# A nanobody against FliL

The starting design is a 119-residue nanobody that lays CDR1, CDR2 and part of its framework against a helical face of the gammaproteobacterial flagellar protein FliL, while CDR3 reaches a neighbouring strand. All structures and binding outcomes here are computed, not measured.

Target: MKKSVLMLICLLLIGNPVWAEDPQGVDNLYVDLYPAFIVNYGGKGRLRFFKTDVTVHLNSEGSVDSVEDHLPFIRNNLVLLFSKQTEEALMTREGKEQLRQAALETVQAVLKSEVGNVTIDNLLFTSFIIQK

Starting design: QVQLVESGGGLVQAGGSLRLSCTASGRTSDIYYMAWFRQAPGKEREFLATVVWSRGKTYYMDSVKGRFTISRDKGKNTVYLQMDSLKPEDTAVYYCTADLLVGLFSHYWGQGTQVTVSS

The two are predicted to dock like this:
């Protein structure tokens, strides 16, 4: 009697259309704040800019629509934050991490005010390019 | 490249009204939205309102909701800010901005127009 083999064969043979949990759940939790931010910093006179792609991660209260329906509001608040940055802040790992935290808090505040809930739990700079 | 020119600022009595205009020129076909910001003396710049260019949908910060109205005229490439029930604390330089879908920069700023509300 091959009880362990039968159990393995049964698990393999069942296939699992019912067990196929939502494969979208992991990847669909990220929302890009398109288009990229390309922001002039450091005041007037010289063309200095940084370019960043920003992505947010939905929490259990969030949906793609909660972010995308408010994208102009979110982008305006982020532009305000980005336009205040100094060259030193943009050139250091610590300054970029502080900016990331401030951006997360900024978007969370907008979403709480407009949706009634904080609908994201993380924000990522998925690219970050600085032209001095 | 987009250039933004604000106009309509000036001196007004408390309780009064003023209408700001901002005209965009250059590559205006790429405009995603336009917005108004302000900076009062000694304070940080703050965002006020935005309008989505294609659809006209508007968004307001709570500080100005009900008193300020943003609108746009696509034919004139112009965004407006109607300011009613003005208070001395509305005294600031008002800036127009444009966010572009495609361009050298994603955001462009005007030079600002002064609004002064006397008590």
């Amino acid at each position: 009697m091959k009880k362990s083999v039968l159990m393995l064969i049964c698990l393999l043979l069942i296939g699992n259309p019912v067990w196929a949990e939502d494969p979208q759940g992991v990847d669909n939790l990220y929302v890009d704040l398109y288009p990229a931010f390309i922001v002039n910093y450091g005041g007037k006179g010289r063309l200095r800019f940084f370019k960043t792609d920003v992505t947010v991660h939905l929490n259990s209260e969030g949906s793609v629509d909660s972010v995308e329906d408010h994208l102009p509001f979110i982008r305006n608040n982020l532009v305000l934050l980005f336009s205040k940055q100094t060259e030193e802040a943009l050139m250091t790992r610590e300054g970029k991490e502080q900016l990331r935290q401030a951006a997360l808090e900024t978007v969370q505040a907008v979403l709480k005010s407009e949706v009634g809930n904080v609908t994201i739990d993380n924000l990522l700079f998925t690219s970050f390019i600085i032209q001095k | 490249q987009v250039q933004l020119v604000e106009s309509g600022g000036g001196l007004v009595q408390a309780g009064g009204s003023l209408r700001l205009s901002c005209t965009a020129s250059g590559r205006t076909s790429d405009i995603y939205y336009m917005a108004w910001f302000r900076q009062a003396p000694g304070k940080e710049r703050e965002f006020l309102a935005t309008v989505v260019w294609s659809r006209g949908k508007t968004y307001y910060m709570d500080s100005v909701k009900g008193r300020f109205t943003i609108s746009r005229d696509k034919g004139k490439n112009t965004v407006y800010l109607q300011m009613d029930s003005l208070k001395p604390e509305d005294t600031a330089v008002y800036y127009c901005t444009a966010d572009l879908l495609v361009g050298l920069f994603s955001h462009y700023w005007g030079q600002g127009t002064q609004v002064t509300v006397s008590s």

Numbering is sequential along each chain, not by an antibody scheme. Binder Y33, F47, T50 and Y59 cover target P72, F73 and N76, while binder D99 and E44 form salt bridges with target R75 and K84, respectively.

## The helical face and adjacent strand

The first step changes Y to R at position 33 and L to V at position 104. Y33 rests on target P72, R75 and N76; L104 grazes target I38. These mutations yield a far looser predicted binder, with no reliable placement. Arginine may be repelled by target R75, though neither mutation is tested alone.

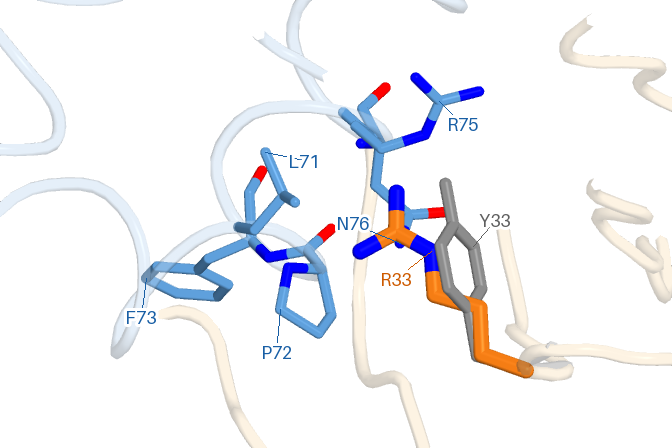
Y (gray) to R (orange) at position 33, overlaid on the earlier pose beside target P72, R75 and N76 (blue). These views use one predicted model apiece and draw its polar contacts as dashes; the text goes by what most predictions agree on, which may be fewer bonds.

Next come D to E at position 99, the partner of target R75, and F to P at position 105, which lies against target I38, L47 and F49. This variant is predicted to bind more loosely than the baseline, the best design so far. The salt bridge survives, but P105 only brushes target I38, and binder S106 loses its packing there. Proline probably covers too little of this hydrophobic patch.

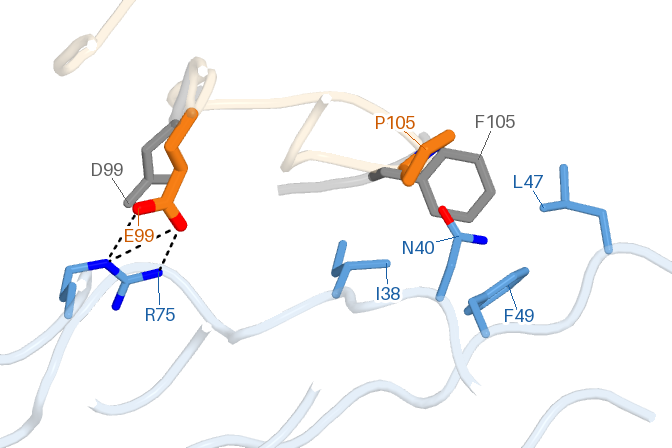
F to P at position 105 and D to E at position 99, with target I38, L47, F49 and R75.

Another step combines V to M at position 52, F to V at position 105 and H to L at position 107. The old residues touch target P72, the I38 patch and V79, respectively. The prediction is a much looser binder. No dependable complex emerges, so the cause stays open.

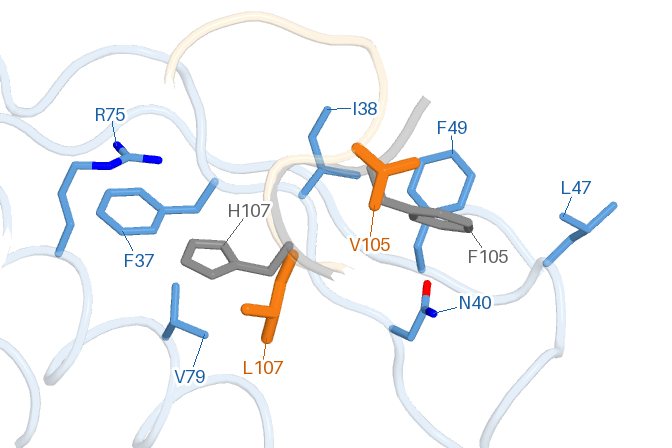
H to L at position 107 and F to V at position 105, with target I38, F49 and V79.

D to E at position 99 returns, now with F replacing L at position 104; the old residues pair with target R75 and skim I38. Relative to the baseline, this strengthens the predicted association, and both mutations are kept. E99 adds packing to its salt bridge, F104 reaches target L47, and binder F105 and H107 gain target N40 and F37, respectively. The larger side chains may seat CDR3 more snugly, but their contributions cannot be separated.

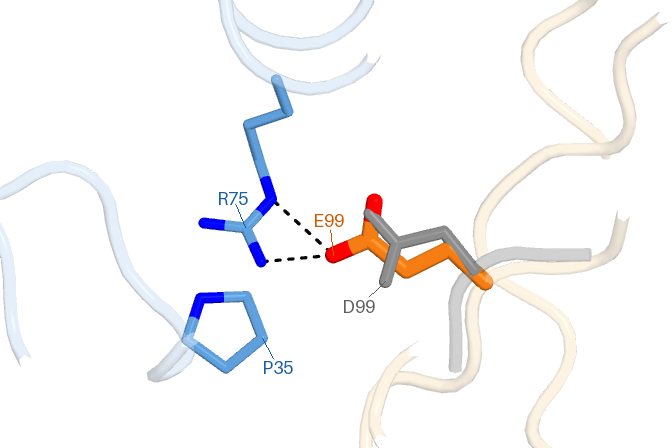
D to E at position 99, with target P35 and R75.

## The strand edge and helix centre

S to L at position 106 alters a residue that sits against target F37 and I38 and hydrogen-bonds to the I38 backbone, partly through its own main chain. The mutation yields a far looser modelled binder that cannot be placed with confidence. Such close backbone pairing probably leaves no room for leucine.

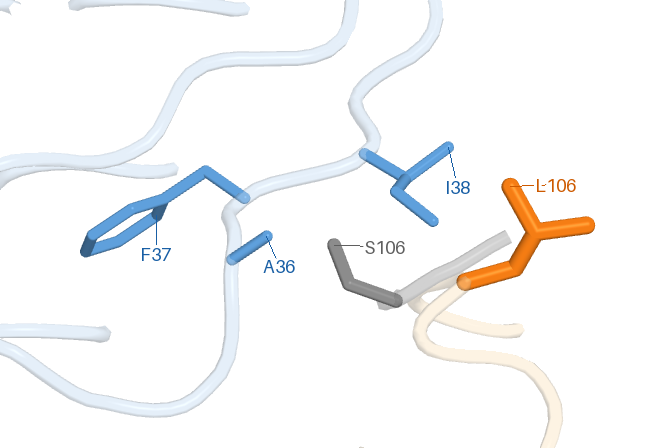
S to L at position 106, with target A36, F37 and I38.

A to V at position 35 enlarges a side chain that just reaches target N76. This design is expected to bind much more loosely. V35 does meet N76, but binder Y59 loses its hydrogen bond to target D69, and binder H107 leaves target F37. The added bulk may push the surfaces out of register.

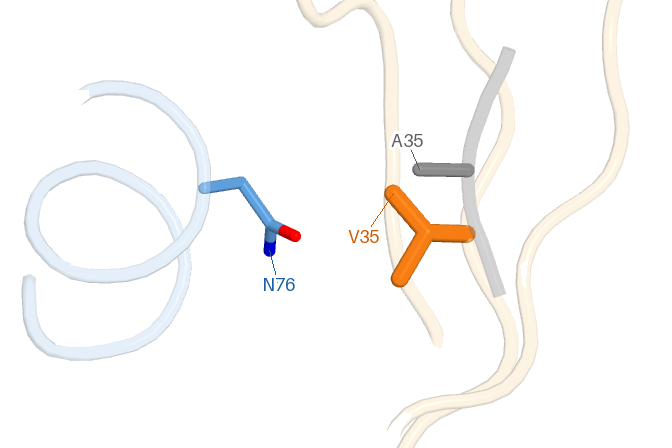
A to V at position 35, with target N76.

H to T at position 107 replaces a ring touching target F37 and V79. The computed result is a tighter binder, which becomes the baseline. T107 retains V79, and binder T50 gains packing on target N76. Meanwhile binder F37, E99 and F104 lose packing on target N76, R75 and L47, respectively, so the contacts do not readily explain the gain.

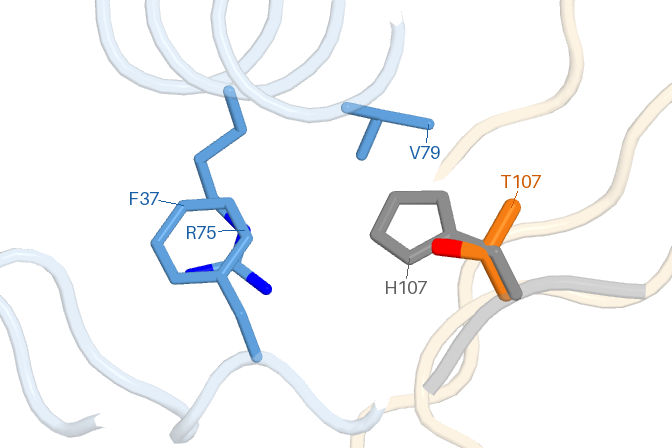
H to T at position 107, with target F37, R75 and V79.

## The loops around the rim

The next step makes E to D at position 99, L to F at position 101 and F to L at position 104. In this baseline, E99 pairs with target R75, L101 grazes target Y34 and P35, and F104 rests on target F49. Together the mutations greatly weaken the predicted association. Without a trustworthy pose, this step cannot single out a cause.

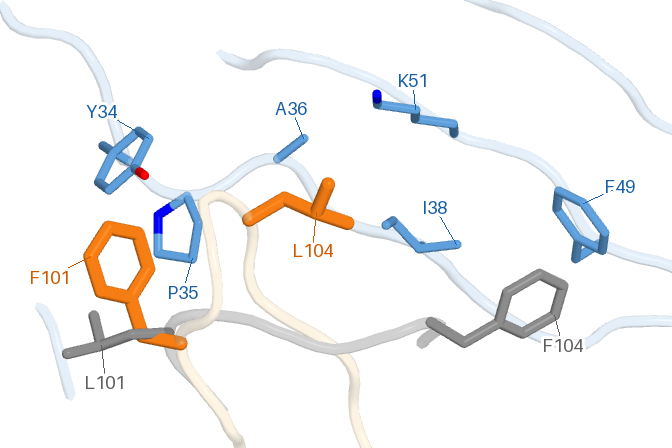
F to L at position 104 and L to F at position 101, overlaid on the earlier pose near target Y34, P35 and F49.

L to F at position 101 then comes alone, at the same glancing contact with target Y34 and P35. It yields a far looser predicted binder, again without a settled orientation. The rigid ring may not fit beside this target loop, which could also account for the preceding result.

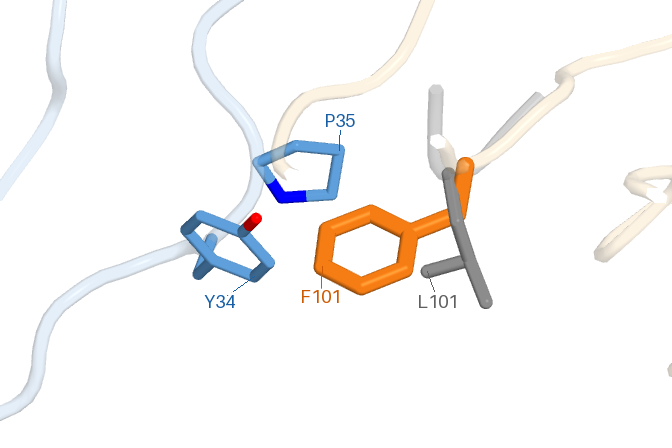
L to F at position 101, overlaid on the earlier pose beside target Y34 and P35.

S to F at position 29 changes a CDR1 residue with no consistent target contact. The variant is predicted to bind more loosely. F29 finds no partner either, although binder T50 picks up target P72. The contacts offer no explanation; an effect on loop shape is possible.

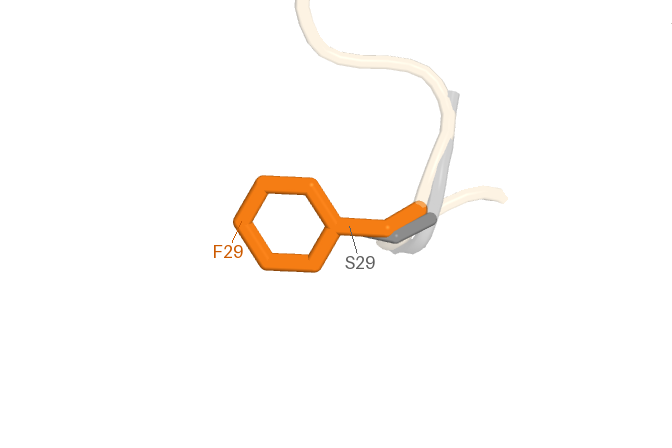
S to F at position 29, with no target residue close enough to draw.

Y to F at position 59 is then paired with L to F at position 101. Y59 lies on target H70, P72 and F73 and hydrogen-bonds to the D69 backbone; L101 skims target Y34 and P35. The prediction is far looser than the baseline, with uncertain placement. Since F101 alone does as much, this says little about position 59.

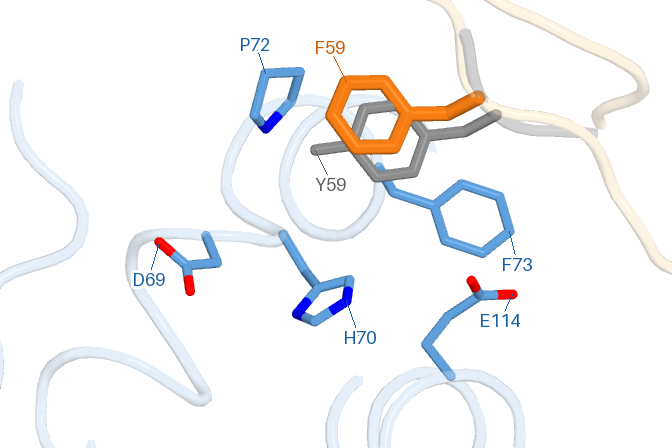
Y to F at position 59, with target D69, H70, P72 and F73.

Y to L at position 32 and T to D at position 97 replace a ring on target P72 and a light contact with target N76. Relative to the baseline, they sharply weaken the modelled association and leave no reliable complex. Lost aromatic packing or a partly buried charge could be responsible.

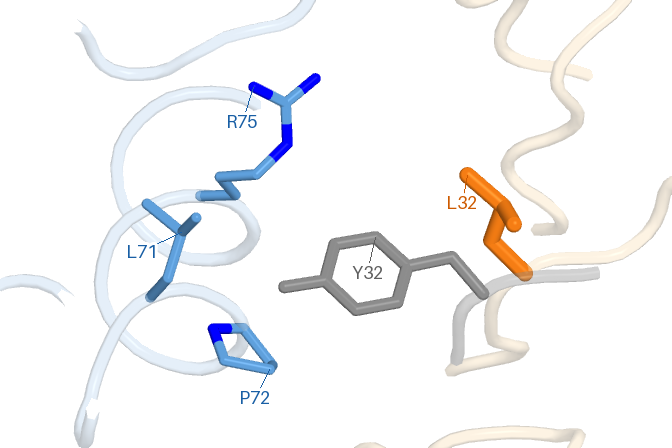
Y to L at position 32, with target L71, P72 and R75.

## The CDR3 patch and CDR2 flank

F to I at position 104 exchanges the ring on target F49 for a branched side chain. It yields a binder predicted to be roughly equivalent, and the baseline stays. I104 only grazes target I38, while binder T50 gains target P72. The ring's contact therefore seems dispensable here.

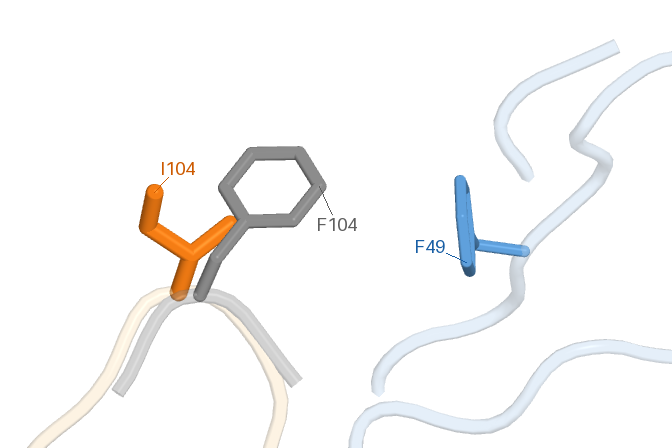
F to I at position 104, with target F49.

S to Q at position 106 puts a longer polar residue where serine meets target F37 and hydrogen-bonds to I38. This variant is expected to bind far more loosely, and its position is unresolved. Leucine and glutamine fare alike, suggesting that the constraint is size.

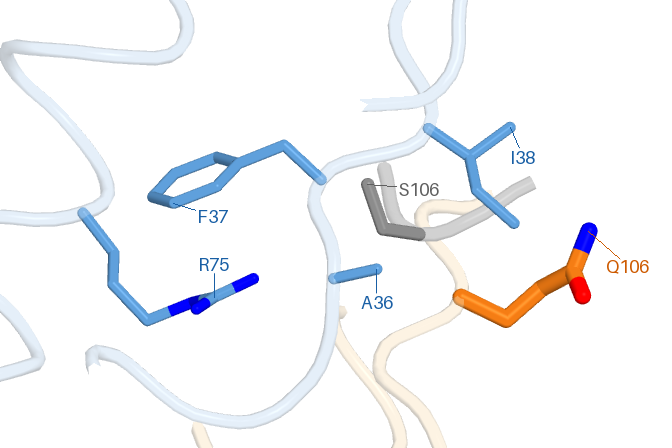
S to Q at position 106, with target A36, F37, I38 and R75.

Y to F at position 59, E to D at position 99 and F to L at position 105 come together. The old residues engage the target helix between D69 and F73, target R75, and the I38 patch, respectively. The prediction is a tighter binder, and all three are kept. F59 holds target H70 and F73 but gives up P72 and the D69 backbone, to which binder K57 now hydrogen-bonds. D99 keeps the salt bridge, and L105 retains target I38 and F49. Binder Y32 gains target P35, and binder Y33 hydrogen-bonds to target R75. The benefit may come from this resettling, with no single mutation to credit.

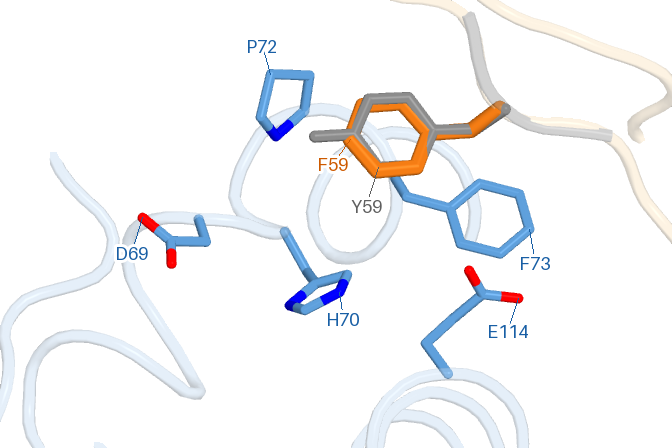
Y to F at position 59, with target D69, H70, P72 and F73.

## The whole interface

The best design carries Y to F at position 59, L to F at position 104, F to L at position 105 and H to T at position 107. Its interface is confidently modelled, and its predicted binding is far stronger than at the start.

Final design: QVQLVESGGGLVQAGGSLRLSCTASGRTSDIYYMAWFRQAPGKEREFLATVVWSRGKTFYMDSVKGRFTISRDKGKNTVYLQMDSLKPEDTAVYYCTADLLVGFLSTYWGQGTQVTVSS

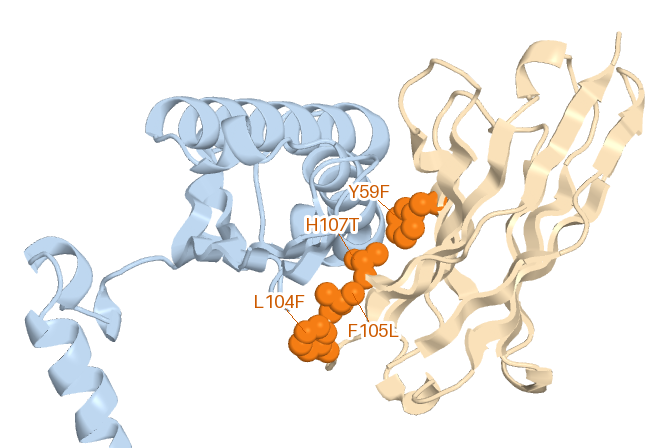
The final complex, with the target pale blue, the binder pale orange and mutated side chains as orange spheres.

On the helical face, the predictions favor aromatic residues at binder positions 32, 33, 47 and 59 around target P72 and F73, with binder T50 hydrogen-bonding to target N76 and binder F37 and R45 covering target L80. The best designs keep acids opposite target R75 and K84, and either D or E serves at position 99.

Along the strand, they favor serine at binder position 106 against the target I38 backbone, and sizeable hydrophobic residues before it: F or I at 104, and L or F at 105. Threonine is preferred to histidine at 107, beside target V79. They argue against extra bulk at binder positions 35, 101 and 106, and against phenylalanine at 29. More tentatively, since these mutations only come in combinations, they disfavor removing the rings at 32 and 33, adding an acid at 97, or placing proline or valine at 105.